Nanobody designs against a RelE/ParE family toxin

The target is a type II toxin-antitoxin system RelE/ParE family toxin from Flavobacteriia.

Target sequence: MKSFSIRVLKSAVADLDEAYEYYTDINPKLGERFIKIVNATINDLKKYPYYQIRYDSFRMKVINKFPYVIHYTLDEKKQIVFIYGIRNSYQNPKKYPKV

Starting nanobody, numbered sequentially along the chain: QVQLVESGGGLVQAGGSLRLSCAASGADVFIFTYTWFRQAPGKEREFVAAVRTIDGSTTYLPSVKGRFTISRDNAKNTVYLQMSSLKPEDTAVYYCGGRPGFSLRPNEERGYWGQGTQVTVSS

This is the structural model for those sequences.
């Protein structure tokens, strides 16, 4: 089965940098654990990105054991997952990523 | 588990060039920082250059900036170190290293690295 390619937008890179710094400041091993689980979640999306659309054209994938969610869109034709944000689960929906 | 395999080392005259390669395989390489370190006999391991996979950002040891270029081939999961204007003081075993994440910490000993490849620069 053909896997999707991943494209991480600048906004999502900034989100990841912020979250990583937050956890690493608490404990370097916690920062490592966060990134390992994010990597695993992205690998899952490469294989199966067809989670339910939640708002506009965005889909959401929870990051296990951390209060963060991947916000992404899917181009089925080109087989690309576009990751727009990695946001705290309690974030105000008005602040969610837009296309 | 990530495995890293270096190649491209050798003997070169001062002023010459070499291109080192580092092939990565295994899980969790998507959000990853690749690093080149070097170690000369009797010296501590020294940071040389790093590149983040997520956005291609790079950093360099000041003494190699402008002479060395780190780059990544996304399709091959391979990192390169293009070395030019080589000097005898660049003689060392060069190690490809890496860790999950974004942070580039000098002398970071956590993570993965390969067996090393010898670079010898003669006068």
């Amino acid at each position: 089965m053909k896997s999707f390619s991943i494209r991480v937008l600048k906004s999502a890179v900034a989100d990841l940098d912020e979250a990583y710094e937050y956890y690493t400041d608490i404990n370097p091993k916690l920062g490592e654990r966060f990134i390992k689980i994010v990597n695993a979640t992205i690998n899952d999306l490469k294989k199966y990105p067809y989670y339910q659309i939640r708002y506009d054209s965005f889909r959401m994938k929870v990051i296990n054991k951390f209060p963060y969610v991947i916000h992404y869109t899917l181009d089925e034709k080109k087989q690309i997952v576009f990751i727009y944000g990695i946001r705290n689960s309690y974030q105000n929906p008005k602040k969610y990523p837009k296309v | 588990q990530v495995q890293l395999v270096e190649s491209g080392g050798g003997l070169v005259q001062a002023g010459g060039s070499l291109r080192l390669s580092c092939a990565a395989s295994g899980a969790d390489v998507f959000i990853f920082t690749y690093t080149w370190f070097r170690q000369a006999p009797g010296k501590e391991r020294e940071f040389v250059a790093a590149v983040r996979t997520i956005d291609g950002s790079t950093t360099y040891l000041p003494s190699v900036k402008g002479r060395f270029t780190i780059s990544r081939d996304n399709a091959k999961n391979t990192v390169y170190l293009q070395m030019s204007s080589l000097k005898p003081e660049d003689t060392a075993v060069y190690y490809c290293g890496g860790r999950p994440g974004f942070s580039l910490r000098p002398n970071e000993e956590r993570g993965y690295w390969g067996q090393g490849t010898q670079v010898t620069v003669s006068s």

All structures and outcomes described here are computed predictions, and none has been confirmed by experiment.

Design 1. The starting nanobody receives I31A in CDR1 and R52L in CDR2, and predicted binding is reduced. Before the replacements, I31 lies against the target's I35, V38 and N39, with its backbone hydrogen-bonded to N39, while R52 forms a salt bridge with the target's D17. The variant has no reliable pose. Alanine offers less hydrophobic surface and leucine cannot pair with a carboxylate, so either could be responsible. The starting nanobody remains the incumbent, the best design so far.

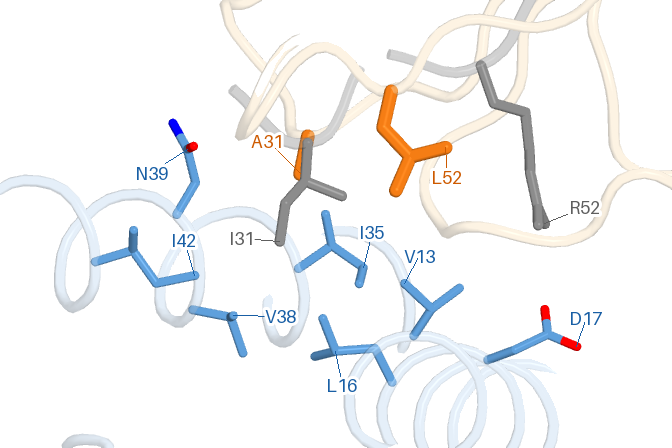
I31A and R52L near the target's D17, I35, V38 and N39, with old side chains in gray, new ones in orange and target residues in blue. Here and below, any dashes link polar atoms that lie close in one sampled model; the text goes by what most predictions agree on, which may be fewer bonds.

Design 2. With D28N in CDR1, predicted binding is essentially unchanged. The binder's D28 only grazes the target's N43, whereas asparagine makes a hydrogen bond to it. A bond at the edge of an interface competes with water, which may be why it brings no clear gain. The incumbent keeps D28.

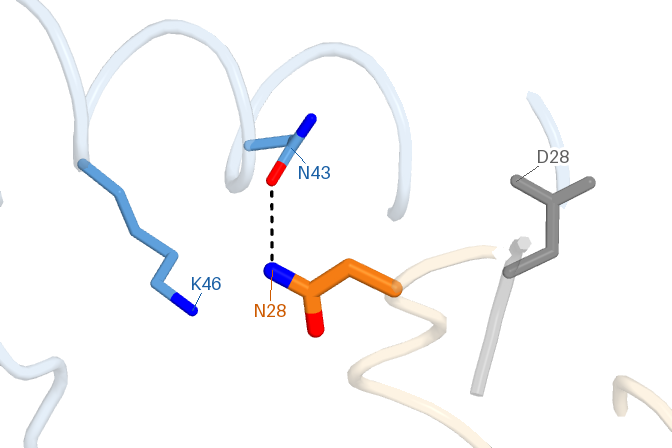
D28N with the target's N43 and K46, the old binder overlaid on the new pose.

Design 3. The CDR1 replacement F30Q is computed to be favorable. F30 rests on I6 and V8 in a target strand and on I42 in a target helix. Glutamine retains I6 and I42 but gives up V8. Meanwhile the binder's V29 gains contact with the target's N39, and its I31 reaches the target's L16. A polar residue is an unexpected fit for this hydrophobic patch, and the benefit may come from how the rest of the loop settles. This design becomes the incumbent.

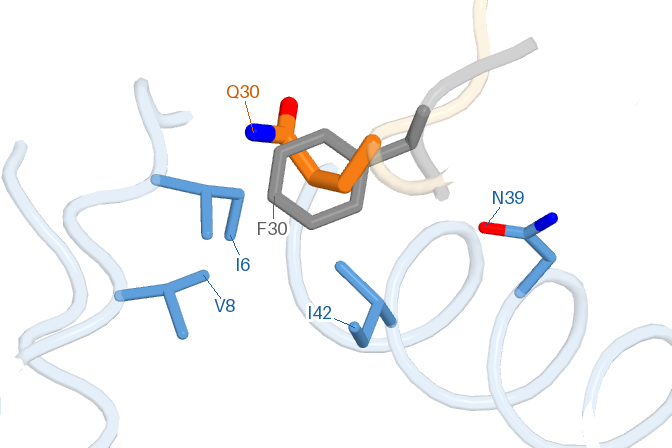
F30Q beside the target's I6, V8, N39 and I42.

Design 4. D55Y in CDR2 sharply reduces predicted binding. In the incumbent, D55 sits against the target's V13, but with tyrosine the complex cannot be placed with confidence. The ring may be too large for the space, or the aspartate may help shape its loop; there is no pose from which to decide. D55 stays.

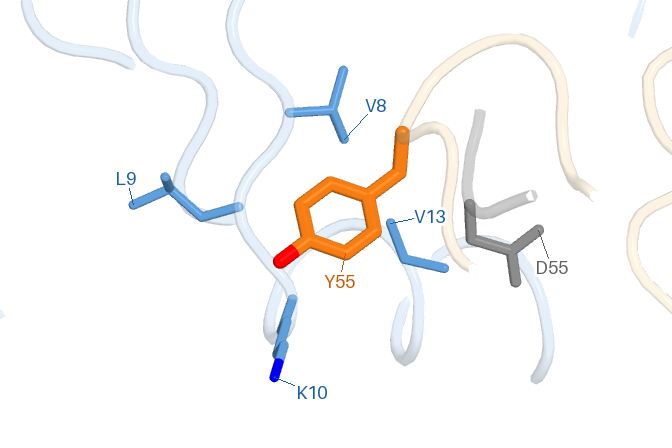
D55Y near the target's V8, L9, K10 and V13.

Design 5. Together, I31D in CDR1 and G101A in CDR3 are computed to be unfavorable. The binder adopts a different pose. Where I31 contacts the target's L16, I35, V38 and N39, aspartate keeps only N39 and lacks the backbone hydrogen bond. Alanine at binder position 101 brushes the target's I35 much as glycine does. Putting a charge in a hydrophobic site is the likelier cause, although neither replacement is tested alone. Neither is carried forward.

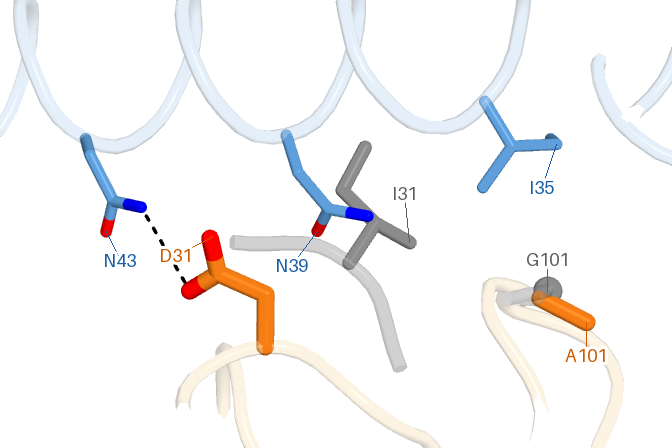
I31D and G101A with the target's I35, N39 and N43, the old binder overlaid on the new pose.

Design 6. Predicted binding is reduced by Q30Y in CDR1. Like glutamine, tyrosine contacts the target's I6 and I42. It also hydrogen-bonds to the target's K46 and, through its backbone, to N39. These contacts look helpful and do not explain the loss. The incumbent retains Q30.

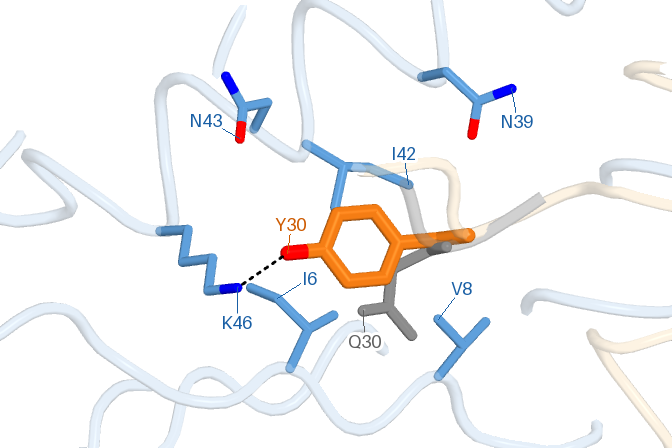
Q30Y among the target's I6, V8, N39, I42 and K46.

Design 7. The CDR1 replacement D28E is computed to be about neutral. The longer acid exchanges a glancing contact with the target's N43 for an equally faint one with K46. Although the charges are opposite, no salt bridge forms with that lysine, and the incumbent stands.

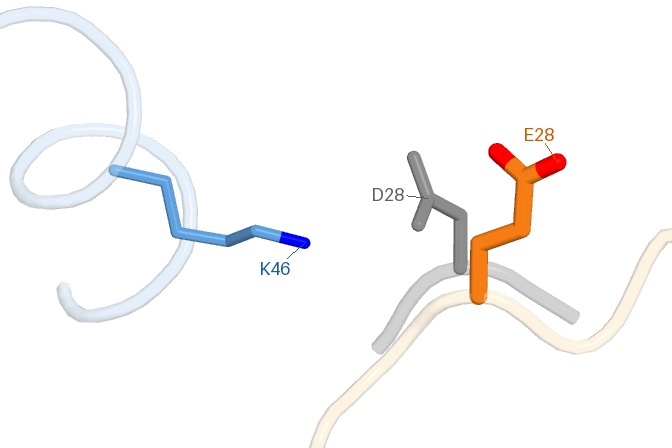
D28E next to the target's K46.

Design 8. I54V in CDR2 leaves predicted binding about the same. I54 lies between the target's strand residue V8 and helix residue V13, and the shorter valine reaches only V8. The contact with V13 thus appears dispensable as long as a branched hydrophobic side chain still covers V8. With nothing gained, I54 is kept.

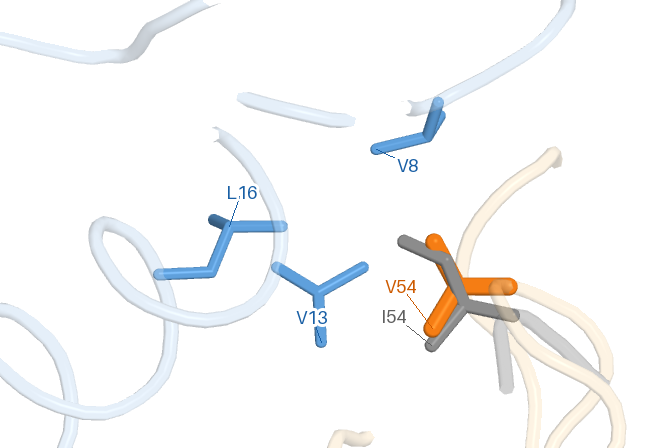
I54V beside the target's V8, V13 and L16.

Design 9. The pair I31F in CDR1 and I54F in CDR2 is computed to be strongly unfavorable. The incumbent fits I31 against the target's L16, I35, V38 and N39, and I54 against V8 and V13. With both phenylalanines, no dependable pose emerges. Since both sites stay hydrophobic, size or shape is the probable difficulty, though it could lie at just one of them. Both isoleucines remain.

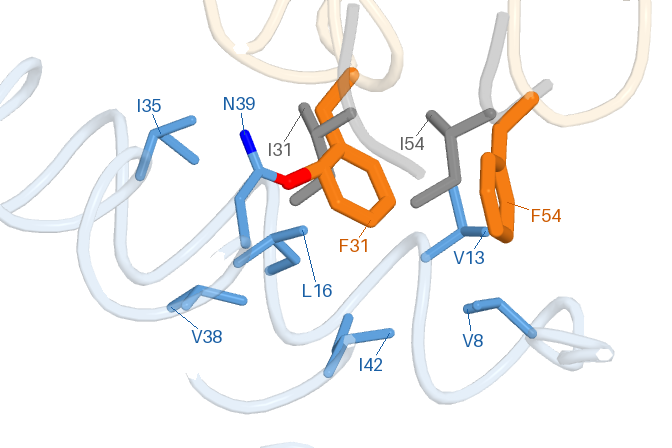
I31F and I54F near the target's V8, V13, L16, I35, V38 and N39.

Design 10. When R52I is made in CDR2, predicted binding is reduced. The salt bridge to the target's D17 disappears, and isoleucine finds no lasting partner. The pose also shifts: the binder's Q30 leaves the target's I6 and I42 to hydrogen-bond with N43, the binder's I54 trades V13 for I42, and its D55 bonds to the backbone of the target's V8. The salt bridge therefore seems to hold the binder in register, which would also fit design 1. R52 is retained.

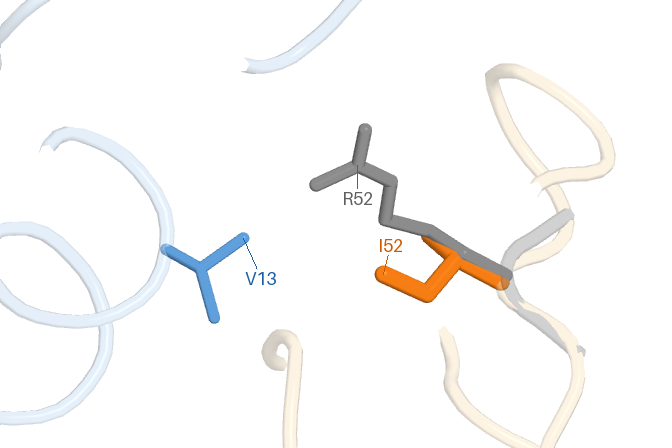
R52I with the target's V13, the old binder overlaid on the new pose.

Design 11. F102S in CDR3 causes a large reduction in predicted binding. F102 nestles among the target's helical residues L16, D17, Y20 and I35, and the serine variant yields no trustworthy pose. A small polar side chain would leave this mostly hydrophobic site unfilled, suggesting that position 102 is an anchor. The incumbent is unchanged.

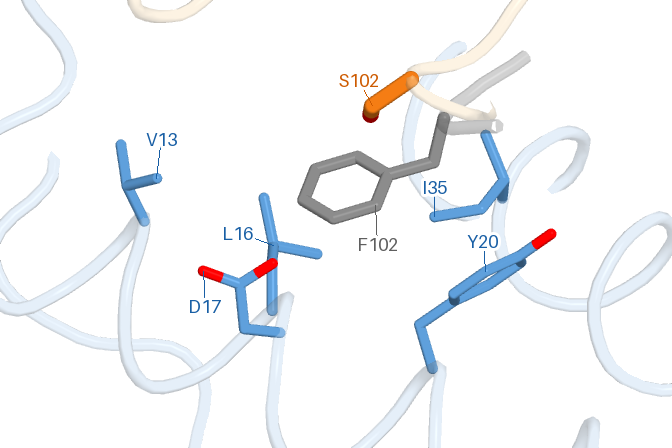
F102S near the target's L16, D17, Y20 and I35, the variant overlaid on the earlier design's pose.

Design 12. D28S in CDR1 is computed to be unfavorable. Serine makes no persistent contact with the target, and the binder takes a different pose. Losing the faint touch of D28 on the target's N43 hardly accounts for this. Since asparagine and glutamate are tolerated, a carbonyl-bearing side chain may help organize the loop, but that is conjecture. The replacement is dropped.

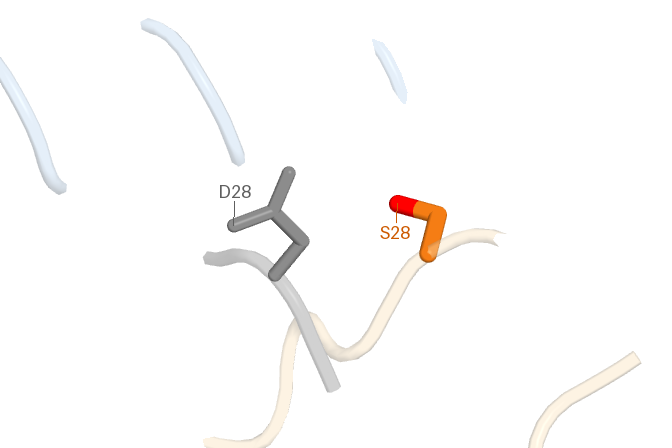
D28S with the old binder overlaid on the new pose and no target residue near enough to be drawn.

Design 13. Predicted binding is improved by F102L in CDR3. Leucine preserves the contacts with the target's L16, Y20 and I35 and no longer touches D17. Taken with the serine result, this suggests that the site needs substantial hydrophobic bulk, but that leucine fills it more comfortably than a ring that extends to the charged D17. The new incumbent carries Q30 and L102.

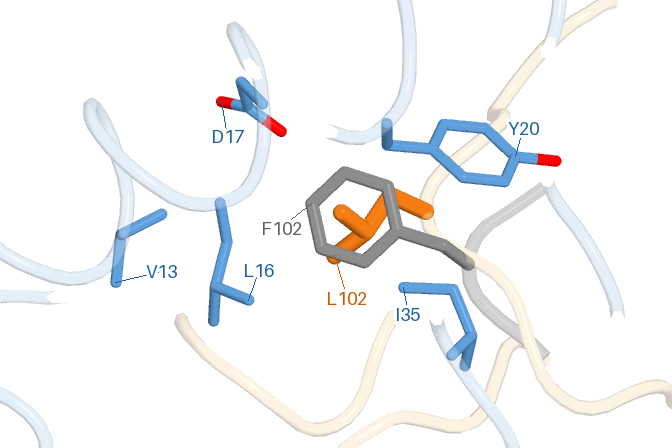
F102L among the target's L16, D17, Y20 and I35.

Design 14. Combining Q30F in CDR1 with G101S in CDR3 improves predicted binding. The restored phenylalanine adds the target's V8 to the contacts with I6 and I42, while the backbone bond that Q30 makes to N39 in the incumbent is lost. Serine turns the slight contact of G101 with the target's Y20 and I35 into a hydrogen bond to Y20. Elsewhere, the binder's D28 backbone bonds to the target's N39, and the binder's P100 and R110 meet K36 and K29, respectively. The binder's V29 comes away from N39, and its D55 from V13. Because F30Q is favorable in design 3, phenylalanine either suits the altered CDR3 better or is carried by the serine, and this pair cannot show which. Both replacements enter the incumbent.

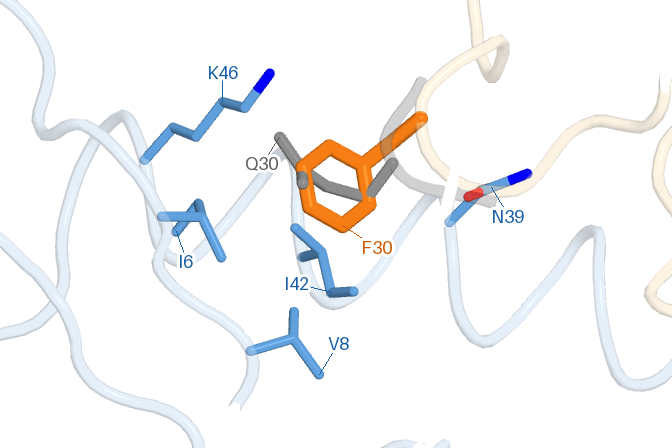
Q30F beside the target's I6, V8, N39, I42 and K46.

Design 15. For D28R in CDR1, predicted binding is greatly reduced. The backbone hydrogen bond from D28 to the target's N39 is lost, and arginine holds no stable contact. As the pose shifts, the binder's F30 moves off the target's I6, V8 and I42 onto K36 and N39, and the binder's I54 moves onto I42. A long cation may be repelled by the target's lysines in this region or may disturb the loop, pulling F30 from its hydrophobic seat. D28 stays.

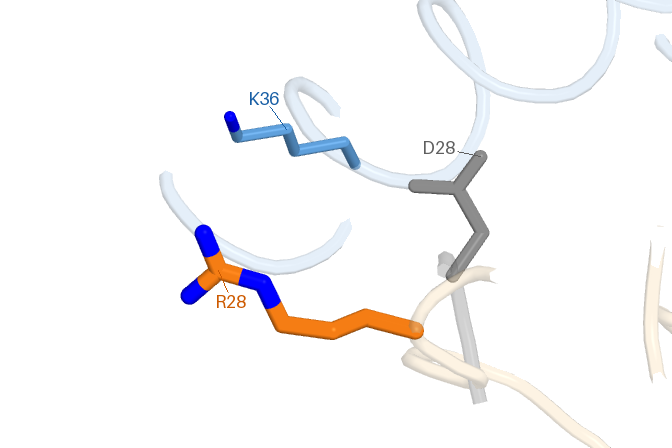
D28R with the target's K36, the old binder overlaid on the new pose.

Design 16. After R110Y in CDR3, predicted binding is effectively unchanged. R110 lies along the target's P28 and K29 and forms a salt bridge with E32, whereas tyrosine keeps only the K29 contact. This bridge appears to contribute little, or else the ring makes up for it, in contrast to the bridge made by the binder's R52. The incumbent keeps R110.

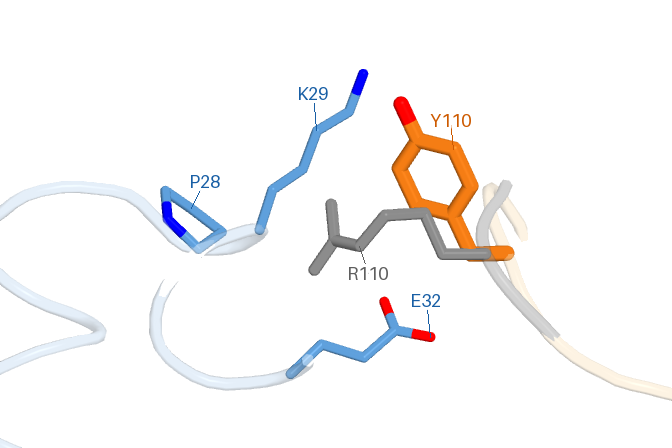
R110Y near the target's P28, K29 and E32.

The best design overall is design 14, which differs from the start only by G101S and F102L. Its interface is modelled with confidence, and its predicted binding is greatly improved over that of the starting nanobody.

Final sequence: QVQLVESGGGLVQAGGSLRLSCAASGADVFIFTYTWFRQAPGKEREFVAAVRTIDGSTTYLPSVKGRFTISRDNAKNTVYLQMSSLKPEDTAVYYCGGRPSLSLRPNEERGYWGQGTQVTVSS

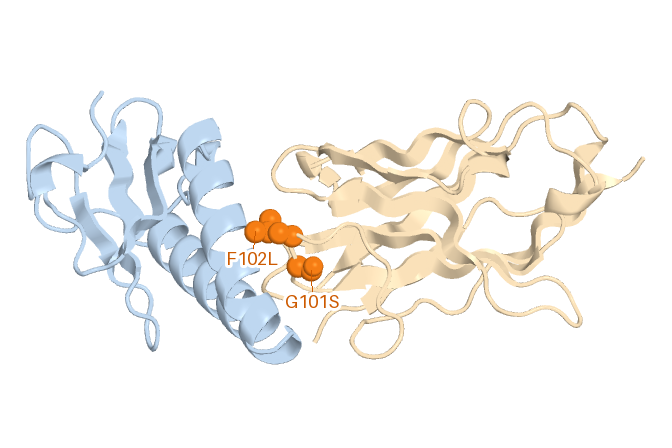
The final complex, with the target in pale blue, the binder in pale orange and the side chains that differ from the start as orange spheres.

The predictions favor a binder that covers the target's hydrophobic surface with carefully sized side chains. The clearest preference is for leucine at binder position 102, against the target's L16, Y20 and I35. Isoleucine at 31 covers the target's L16, I35 and V38 and bonds to N39 through its backbone, although every replacement there is tested only in a pair. Position 54 takes isoleucine or valine against the target's V8. Position 30, over the target's I6 and I42, depends on context: glutamine does better in the starting background, while phenylalanine appears in the best design.

Among polar contacts, the predictions favor keeping the binder's R52 paired with the target's D17. The binder's S101 bonds to the target's Y20 in the best design, though its separate contribution is unknown. Binder position 28 accepts aspartate and, in the earlier backgrounds, asparagine or glutamate, and position 110 accepts arginine or tyrosine.

The predictions disfavor serine at 102, a hydrophobic residue in place of R52, tyrosine at 30 or 55, serine or arginine at 28, and phenylalanine at both 31 and 54. The paired designs also argue against shrinking or charging position 31. Added hydrogen bonds at the periphery do not by themselves improve predicted binding.